The site on translation initiation factor IF-1 poses a problem of mixed chemistry: its strands, helices and loops set hydrophobic side chains among acids and bases, so a binder has to cover the former without stranding the latter. The binder here was a nanobody, numbered sequentially along its chain rather than by an antibody scheme. All structures and binding effects below were computed, not measured.

Target: MSQNKDLERTGIVVESLPNIMFRVKLEPVSGQEEGEEILTYLSGKMRLHRIRVLVGDKVLLELEPYGGKARIIKRL

Starting design and first running best: QVQLQESGGGLVAAGGSLRLSCAASGNTKNVNAYGWYRQAPGKERELVASIFLKTITRYADSVKGRFTISRDNAKNTVYLAMASLKPEDTAVYYCAAVVPVVSASGSGGPSQEQYWGQGTQVTVSS

## Trial 1: Aromatics in CDR2 and CDR3

L53F, S103Y and S111Y came together. Binder Leu53 lay against target Leu26, Glu36 and Ile38, while the serines only grazed target Asn19 and Lys69. The change was predicted to hurt binding badly. No reliable pose emerged, so crowding by the larger rings was only a guess.

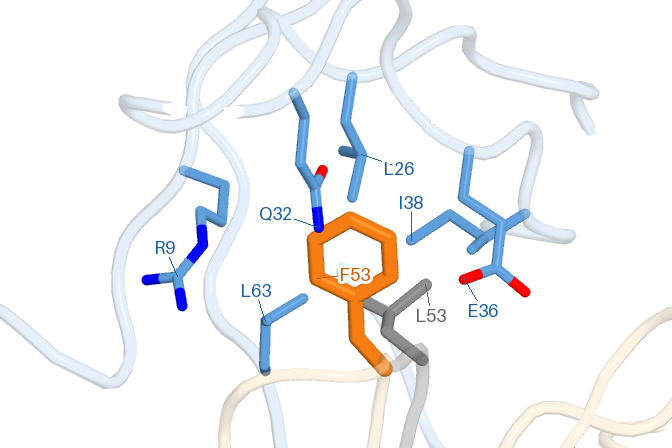
L53F near target Leu26, Glu36 and Ile38, with the old side chain gray, the new one orange and target residues blue. The close-ups each come from a single predicted structure, whose polar contacts are dashed; some don't hold up in repeat predictions, and the text doesn't count them.

## Trial 2: Positions 52, 53 and 58

L53F returned with F52Y and R58G. Binder Phe52 sat among target Ile38, Leu63, Pro65, Gly68 and Lys69, and binder Arg58 leaned on target Tyr66. For this set, predicted binding was far lower. Again the complex could not be placed with confidence. The shared L53F was a suspect, though never tested alone.

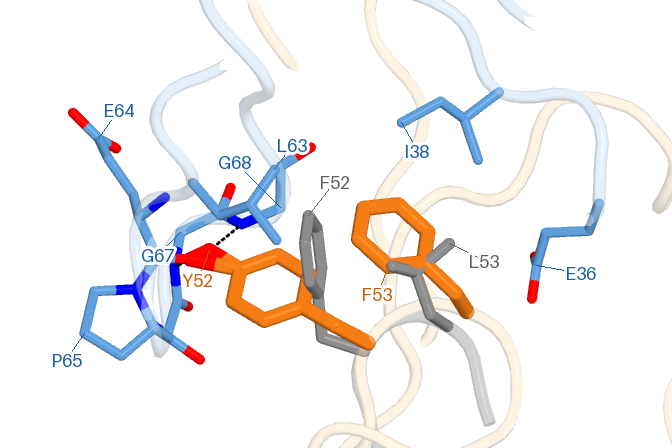
F52Y and L53F beside target Glu36, Ile38, Leu63 and Pro65.

## Trial 3: Smaller side chains

The edits were N30G, I56V and R58H. Binder Asn30 hydrogen-bonded to target Arg23 and touched Leu39; binder Ile56 and Arg58 met target Pro65 and Tyr66, respectively. With these edits included, the binder was expected to underperform the running best. His58 still reached target Tyr66, but Val56 shifted to target Leu7 and Gly30 gave up the hydrogen bond, plausibly part of the cost.

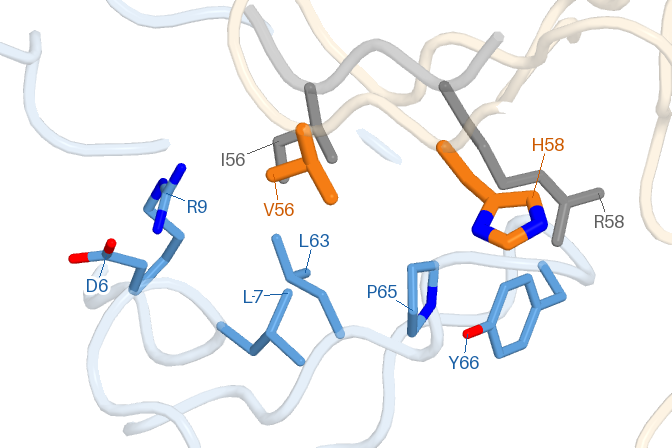
I56V and R58H near target Leu7, Pro65 and Tyr66.

## Trial 4: Redistributing positive charge

K29R, K54S and V98R followed. Binder Lys29 lay against the like-charged target Arg23, Lys54 rested on target Glu36, and Val98 skimmed target Gly67 and Gly68. The change was predicted to help binding, and all three edits were carried forward.

Arg29 stayed beside target Arg23, adding a backbone hydrogen bond to it and a salt bridge to target Glu37. Ser54 kept the backbone bond to target Glu36 and added a side-chain bond, while Arg98 bonded to the backbone of target Tyr66. Better polar pairing probably explained the gain, though no edit was isolated.

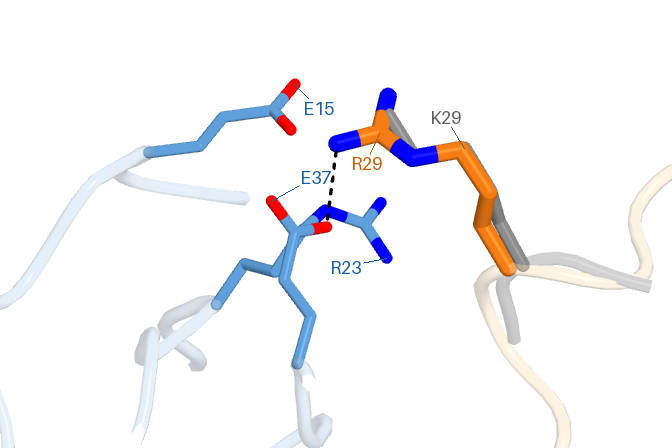
K29R among target Glu15, Arg23 and Glu37.

## Trial 5: An edit in each CDR

R29P, F52W and G109S replaced the binder's salt-bridging arginine, its phenylalanine on target Ile38 and Pro65, and a glycine near target Tyr41 and Lys69. For these edits, computed binding was lower. Ser109 hydrogen-bonded to target Lys69, but Pro29 had no salt bridge, and Trp52 traded target Ile38 and Pro65 for Glu64, Gly67 and Ala70. The losses apparently outweighed the additions.

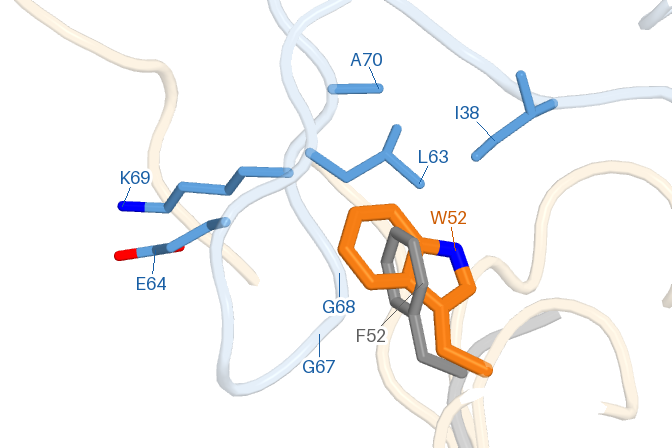
F52W with target Ile38, Leu63, Glu64 and Lys69.

## Trial 6: Positions 29, 56, 105 and 107

R29F and I56V were joined by S105Q and S107D. Binder Arg29 paired with target Glu37, Ile56 touched target Pro65, and the serines were peripheral. Carrying these edits, the binder was predicted to trail the running best. Phe29 still lay on target Arg23, while the other new side chains made only glancing contact. The missing salt bridge and shorter reach at position 56 were likely causes.

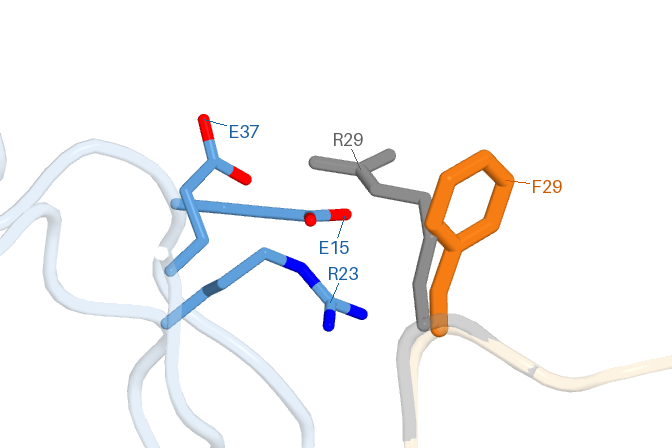
R29F beside target Glu15, Arg23 and Glu37.

## Trial 7: Positions 53, 54 and 102

Next came L53W, S54I and V102T. Binder Leu53 and Ser54 both met target Glu36, and Val102 covered target Asn19 and Met21. The change hurt predicted binding. Trp53 spread onto target Leu63 and Pro65, Ile54 lacked the side-chain hydrogen bond, and binder Asn32 lost its hold on target Ile38 and the Leu39 backbone. The added bulk may have displaced neighbouring CDR1.

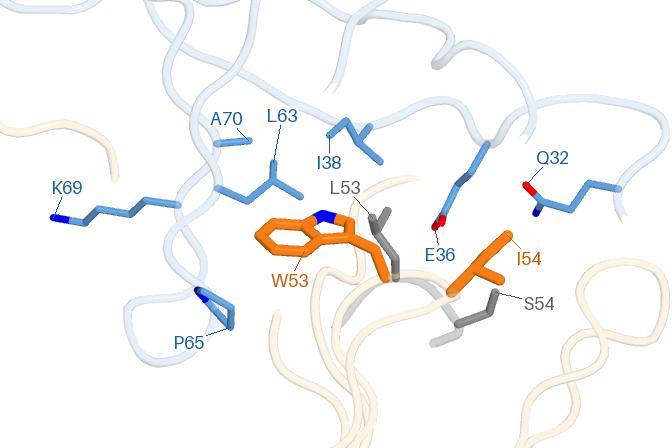
L53W and S54I near target Glu36, Ile38, Leu63 and Pro65.

## Trial 8: Moving a proline

This trial combined R29P, R58T, S107V and P110I. The binder's arginines engaged target Glu37 and Tyr66, Ser107 brushed target Gly44, and Pro110 rested on target Met21 and Tyr41. For this combination, modelled binding was lower. Ile110 kept target Tyr41 but not Met21, Val107 stayed marginal, and Pro29 and Thr58 largely let go, suggesting losses spread over all three loops.

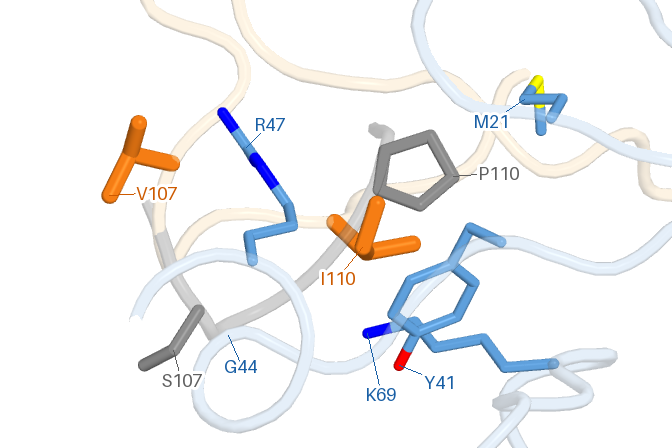
P110I and S107V with target Met21, Tyr41, Arg47 and Lys69.

## Trial 9: Positions 29, 32 and 52

R29D and N32I accompanied F52W. Besides the salt bridge and the aromatic contact, this involved binder Asn32, which hydrogen-bonded to the target backbone at Leu39 and Gly68. With these edits, the binder was expected to fall far short of the running best. Trp52 made broad contact, but Ile32 could not supply those bonds, and Asp29 put an acid near target Glu37. Extra hydrophobic surface seemed a poor substitute for polar pairing.

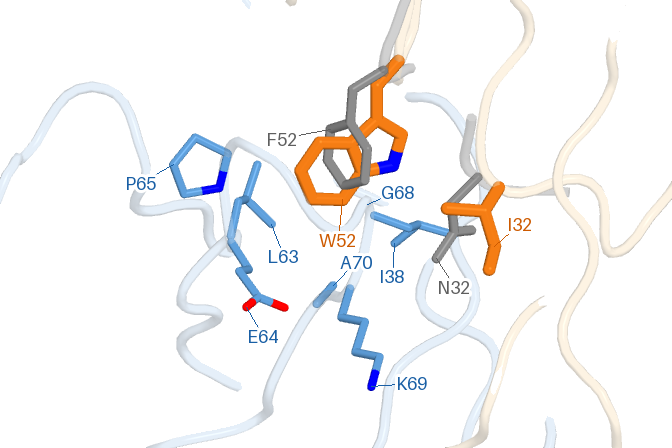
F52W and N32I near target Ile38, Leu63 and Gly68.

## Trial 10: Positions 30, 52, 98 and 110

F52W was tried with N30S, R98L and P110G. Binder Asn30 and Arg98 bonded to target Arg23 and Tyr66, while Phe52 and Pro110 supplied hydrophobic contact. The change was predicted to hurt binding severely. Ser30 and Leu98 lost their bonds, Trp52 left target Pro65, and Gly110 retained only a backbone bond to target Lys69. The damage was probably cumulative.

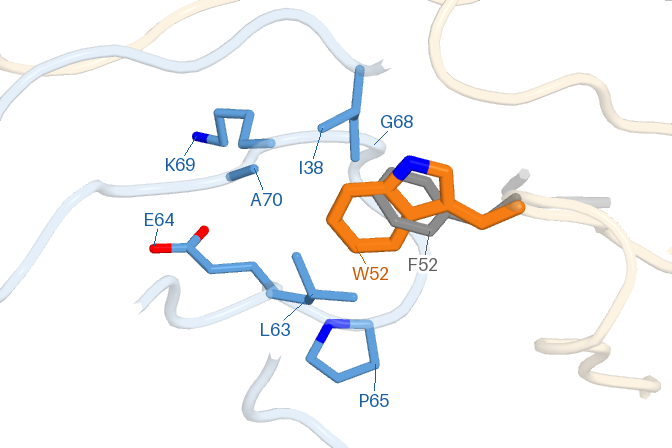
F52W among target Ile38, Leu63, Pro65 and Ala70.

## Trial 11: A stretch of CDR3

V102I, S103A and A104P altered consecutive binder residues, of which only Val102, on target Asn19 and Met21, made steady contact. For these edits, predicted binding was higher, and they entered the running best. Ile102 reached target Pro18, Met21 and Leu39, Ala103 made light contact, and Pro104 settled on target Asn19. Wider hydrophobic coverage and a stiffer loop could both have contributed.

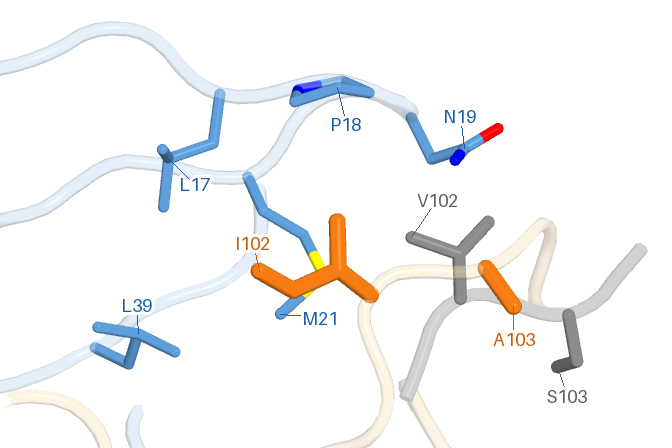
V102I and S103A beside target Pro18, Asn19, Met21 and Leu39.

## Trial 12: Swapping CDR1 neighbours

R29N and N30R swapped the binder residues facing target Glu37 and Arg23. L53I reshaped the side chain on target Leu26, Glu36 and Ile38, and G109A added a methyl near target Tyr41. So edited, the binder was predicted to underperform the running best by a wide margin. Ala109 met target Tyr41, but Asn29 lacked the salt bridge, Arg30 hardly engaged, and Ile53 kept only target Ile38. The arginine's exact placement seemed to matter.

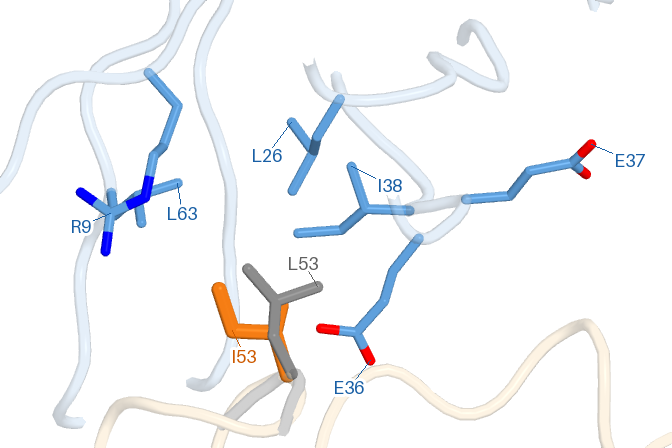
L53I near target Leu26, Glu36 and Ile38.

## Trial 13: Positions 33, 100 and 106

The edits were A33L, P100V and G106P. Binder Ala33 had no consistent partner, Pro100 lay on target Leu39, and Gly106 grazed target Arg47. The change was about neutral for predicted binding and was not kept. Leu33 reached target Gly68 and Val100 held target Leu39, but binder Leu53 slipped off target Leu26 and Glu36. Gains and losses may have cancelled.

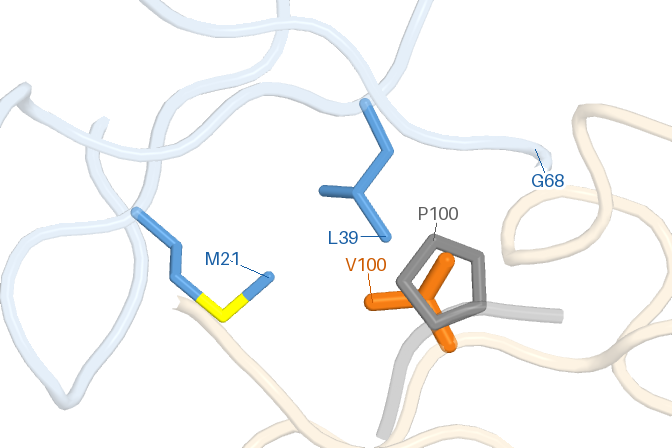
P100V with target Met21, Leu39 and Gly68.

## Trial 14: Positions 33, 101, 106 and 112

A33L and G106P returned, now with V101L and Q112T. Binder Val101 brushed target Met21, and Gln112 lay against target Lys69. For this set, computed binding was higher, and all four edits were kept.

Leu33 again met target Gly68, while Leu101, Pro106 and Thr112 touched what their predecessors had. Binder Pro110 gained a backbone bond to target Lys69, and Arg98 exchanged its bond to target Tyr66 for contact with Gly67. Comparison with trial 13 pointed to V101L, Q112T or the retained Pro100, but the contacts did not settle which.

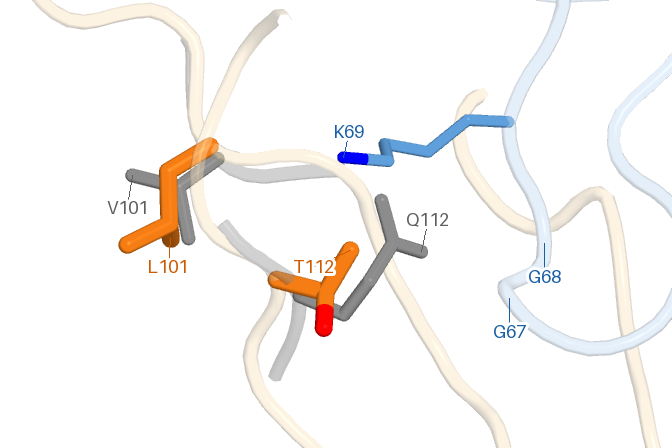
Q112T and V101L, with target Gly67, Gly68 and Lys69.

## Trial 15: Positions 30, 53 and 101

N30Y, L53D and L101M replaced the binder's asparagine bonded to target Arg23 and its leucines by target Ile38 and Met21. With these included, the binder was expected to lag far behind the running best. Tyr30 lost the hydrogen bond, Met101 drifted away, and binder Arg29 parted from target Glu37. Asp53 remained on target Ile38, where a charge against hydrophobic surface, close to target acids, was probably costly.

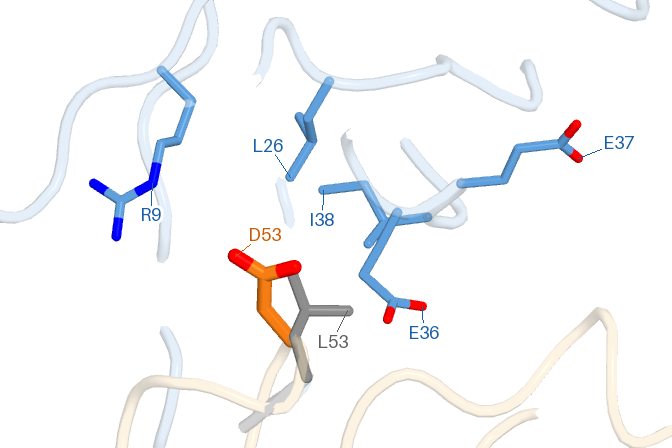
L53D near target Glu36, Glu37 and Ile38.

## Trial 16: Positions 52, 54, 101 and 109

F52L and S54G came with L101V and G109L. Binder Phe52 spanned the patch around target Leu63, Ser54 bonded to target Glu36, and the other two touched lightly. The change was predicted to hurt binding greatly. Leu52 kept only target Leu63, Gly54 lost its hydrogen bonds, and Val101 and Leu109 stayed marginal, so CDR2 was the likelier source of the loss.

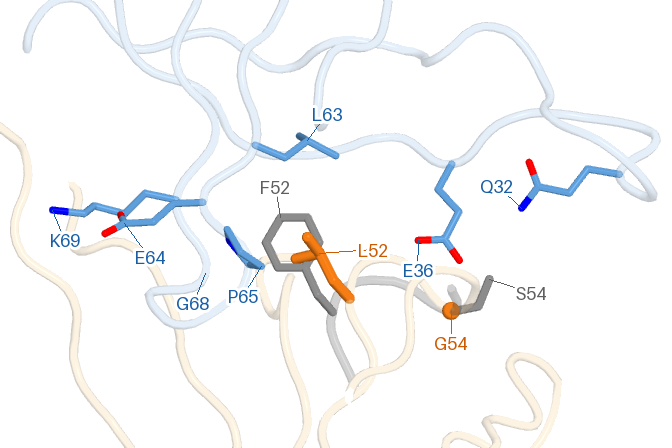
F52L and S54G beside target Glu36, Leu63 and Pro65.

## Trial 17: Positions 58, 100, 101 and 109

R58Y, P100V, L101R and G109P were combined. Binder Arg58 and Pro100 rested on target Tyr66 and Leu39, while Leu101 and Gly109 skirted the surface. For these edits, predicted binding was about steady, and the running best stood. Tyr58 and Val100 kept the same partners, Arg101 stayed peripheral, and Pro109 met target Tyr41, suggesting some tolerance at these positions.

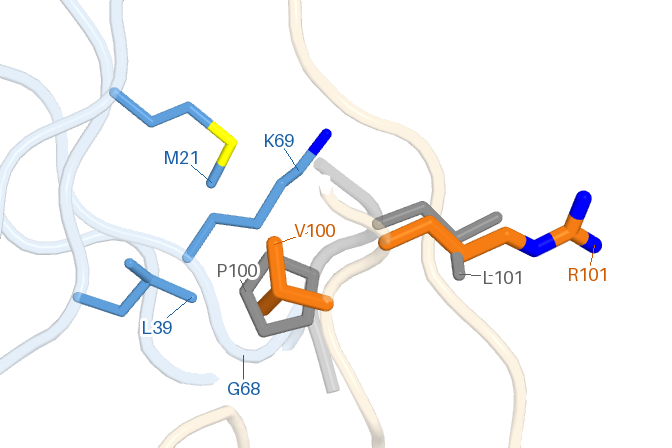
P100V and L101R near target Met21 and Leu39.

## What the target wants

The overall best was the trial 14 design, predicted to bind far better than the start, with a confidently modelled interface. It carried K29R, A33L, K54S, V98R, V101L, V102I, S103A, A104P, G106P and Q112T.

Final design: QVQLQESGGGLVAAGGSLRLSCAASGNTRNVNLYGWYRQAPGKERELVASIFLSTITRYADSVKGRFTISRDNAKNTVYLAMASLKPEDTAVYYCAARVPLIAPSPSGGPSTEQYWGQGTQVTVSS

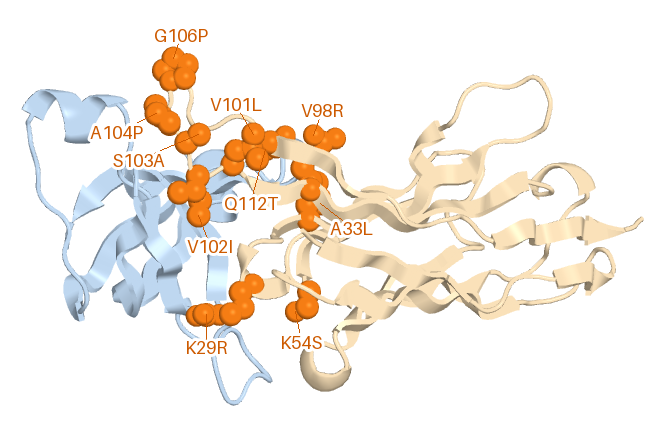
The final complex, with the target pale blue, the binder pale orange and side chains that differ from the start as orange spheres.

Because edits came in groups, preferences at single positions remained inferences. In CDR1, the predictions favored precise polar partners: binder Arg29 bridging target Glu15 and Glu37, Asn30 bonding to target Arg23, and Asn32 holding the target backbone at Leu39 and Gly68. In CDR2, they favored Phe52 on the target's Ile38, Leu63 and Pro65 patch, Leu53 beside it, and a small hydroxyl side chain at 54 for target Glu36. In CDR3, they favored aliphatic and rigid residues, with Ile102, Pro104 and Pro110 covering target Pro18, Asn19, Met21 and Tyr41. Binder positions 58, 100 and 101 appeared more forgiving.

The predictions disfavored designs that removed those polar partners, enlarged or shrank binder Phe52, replaced Pro110, or put an aromatic, beta-branched or acidic residue at position 53.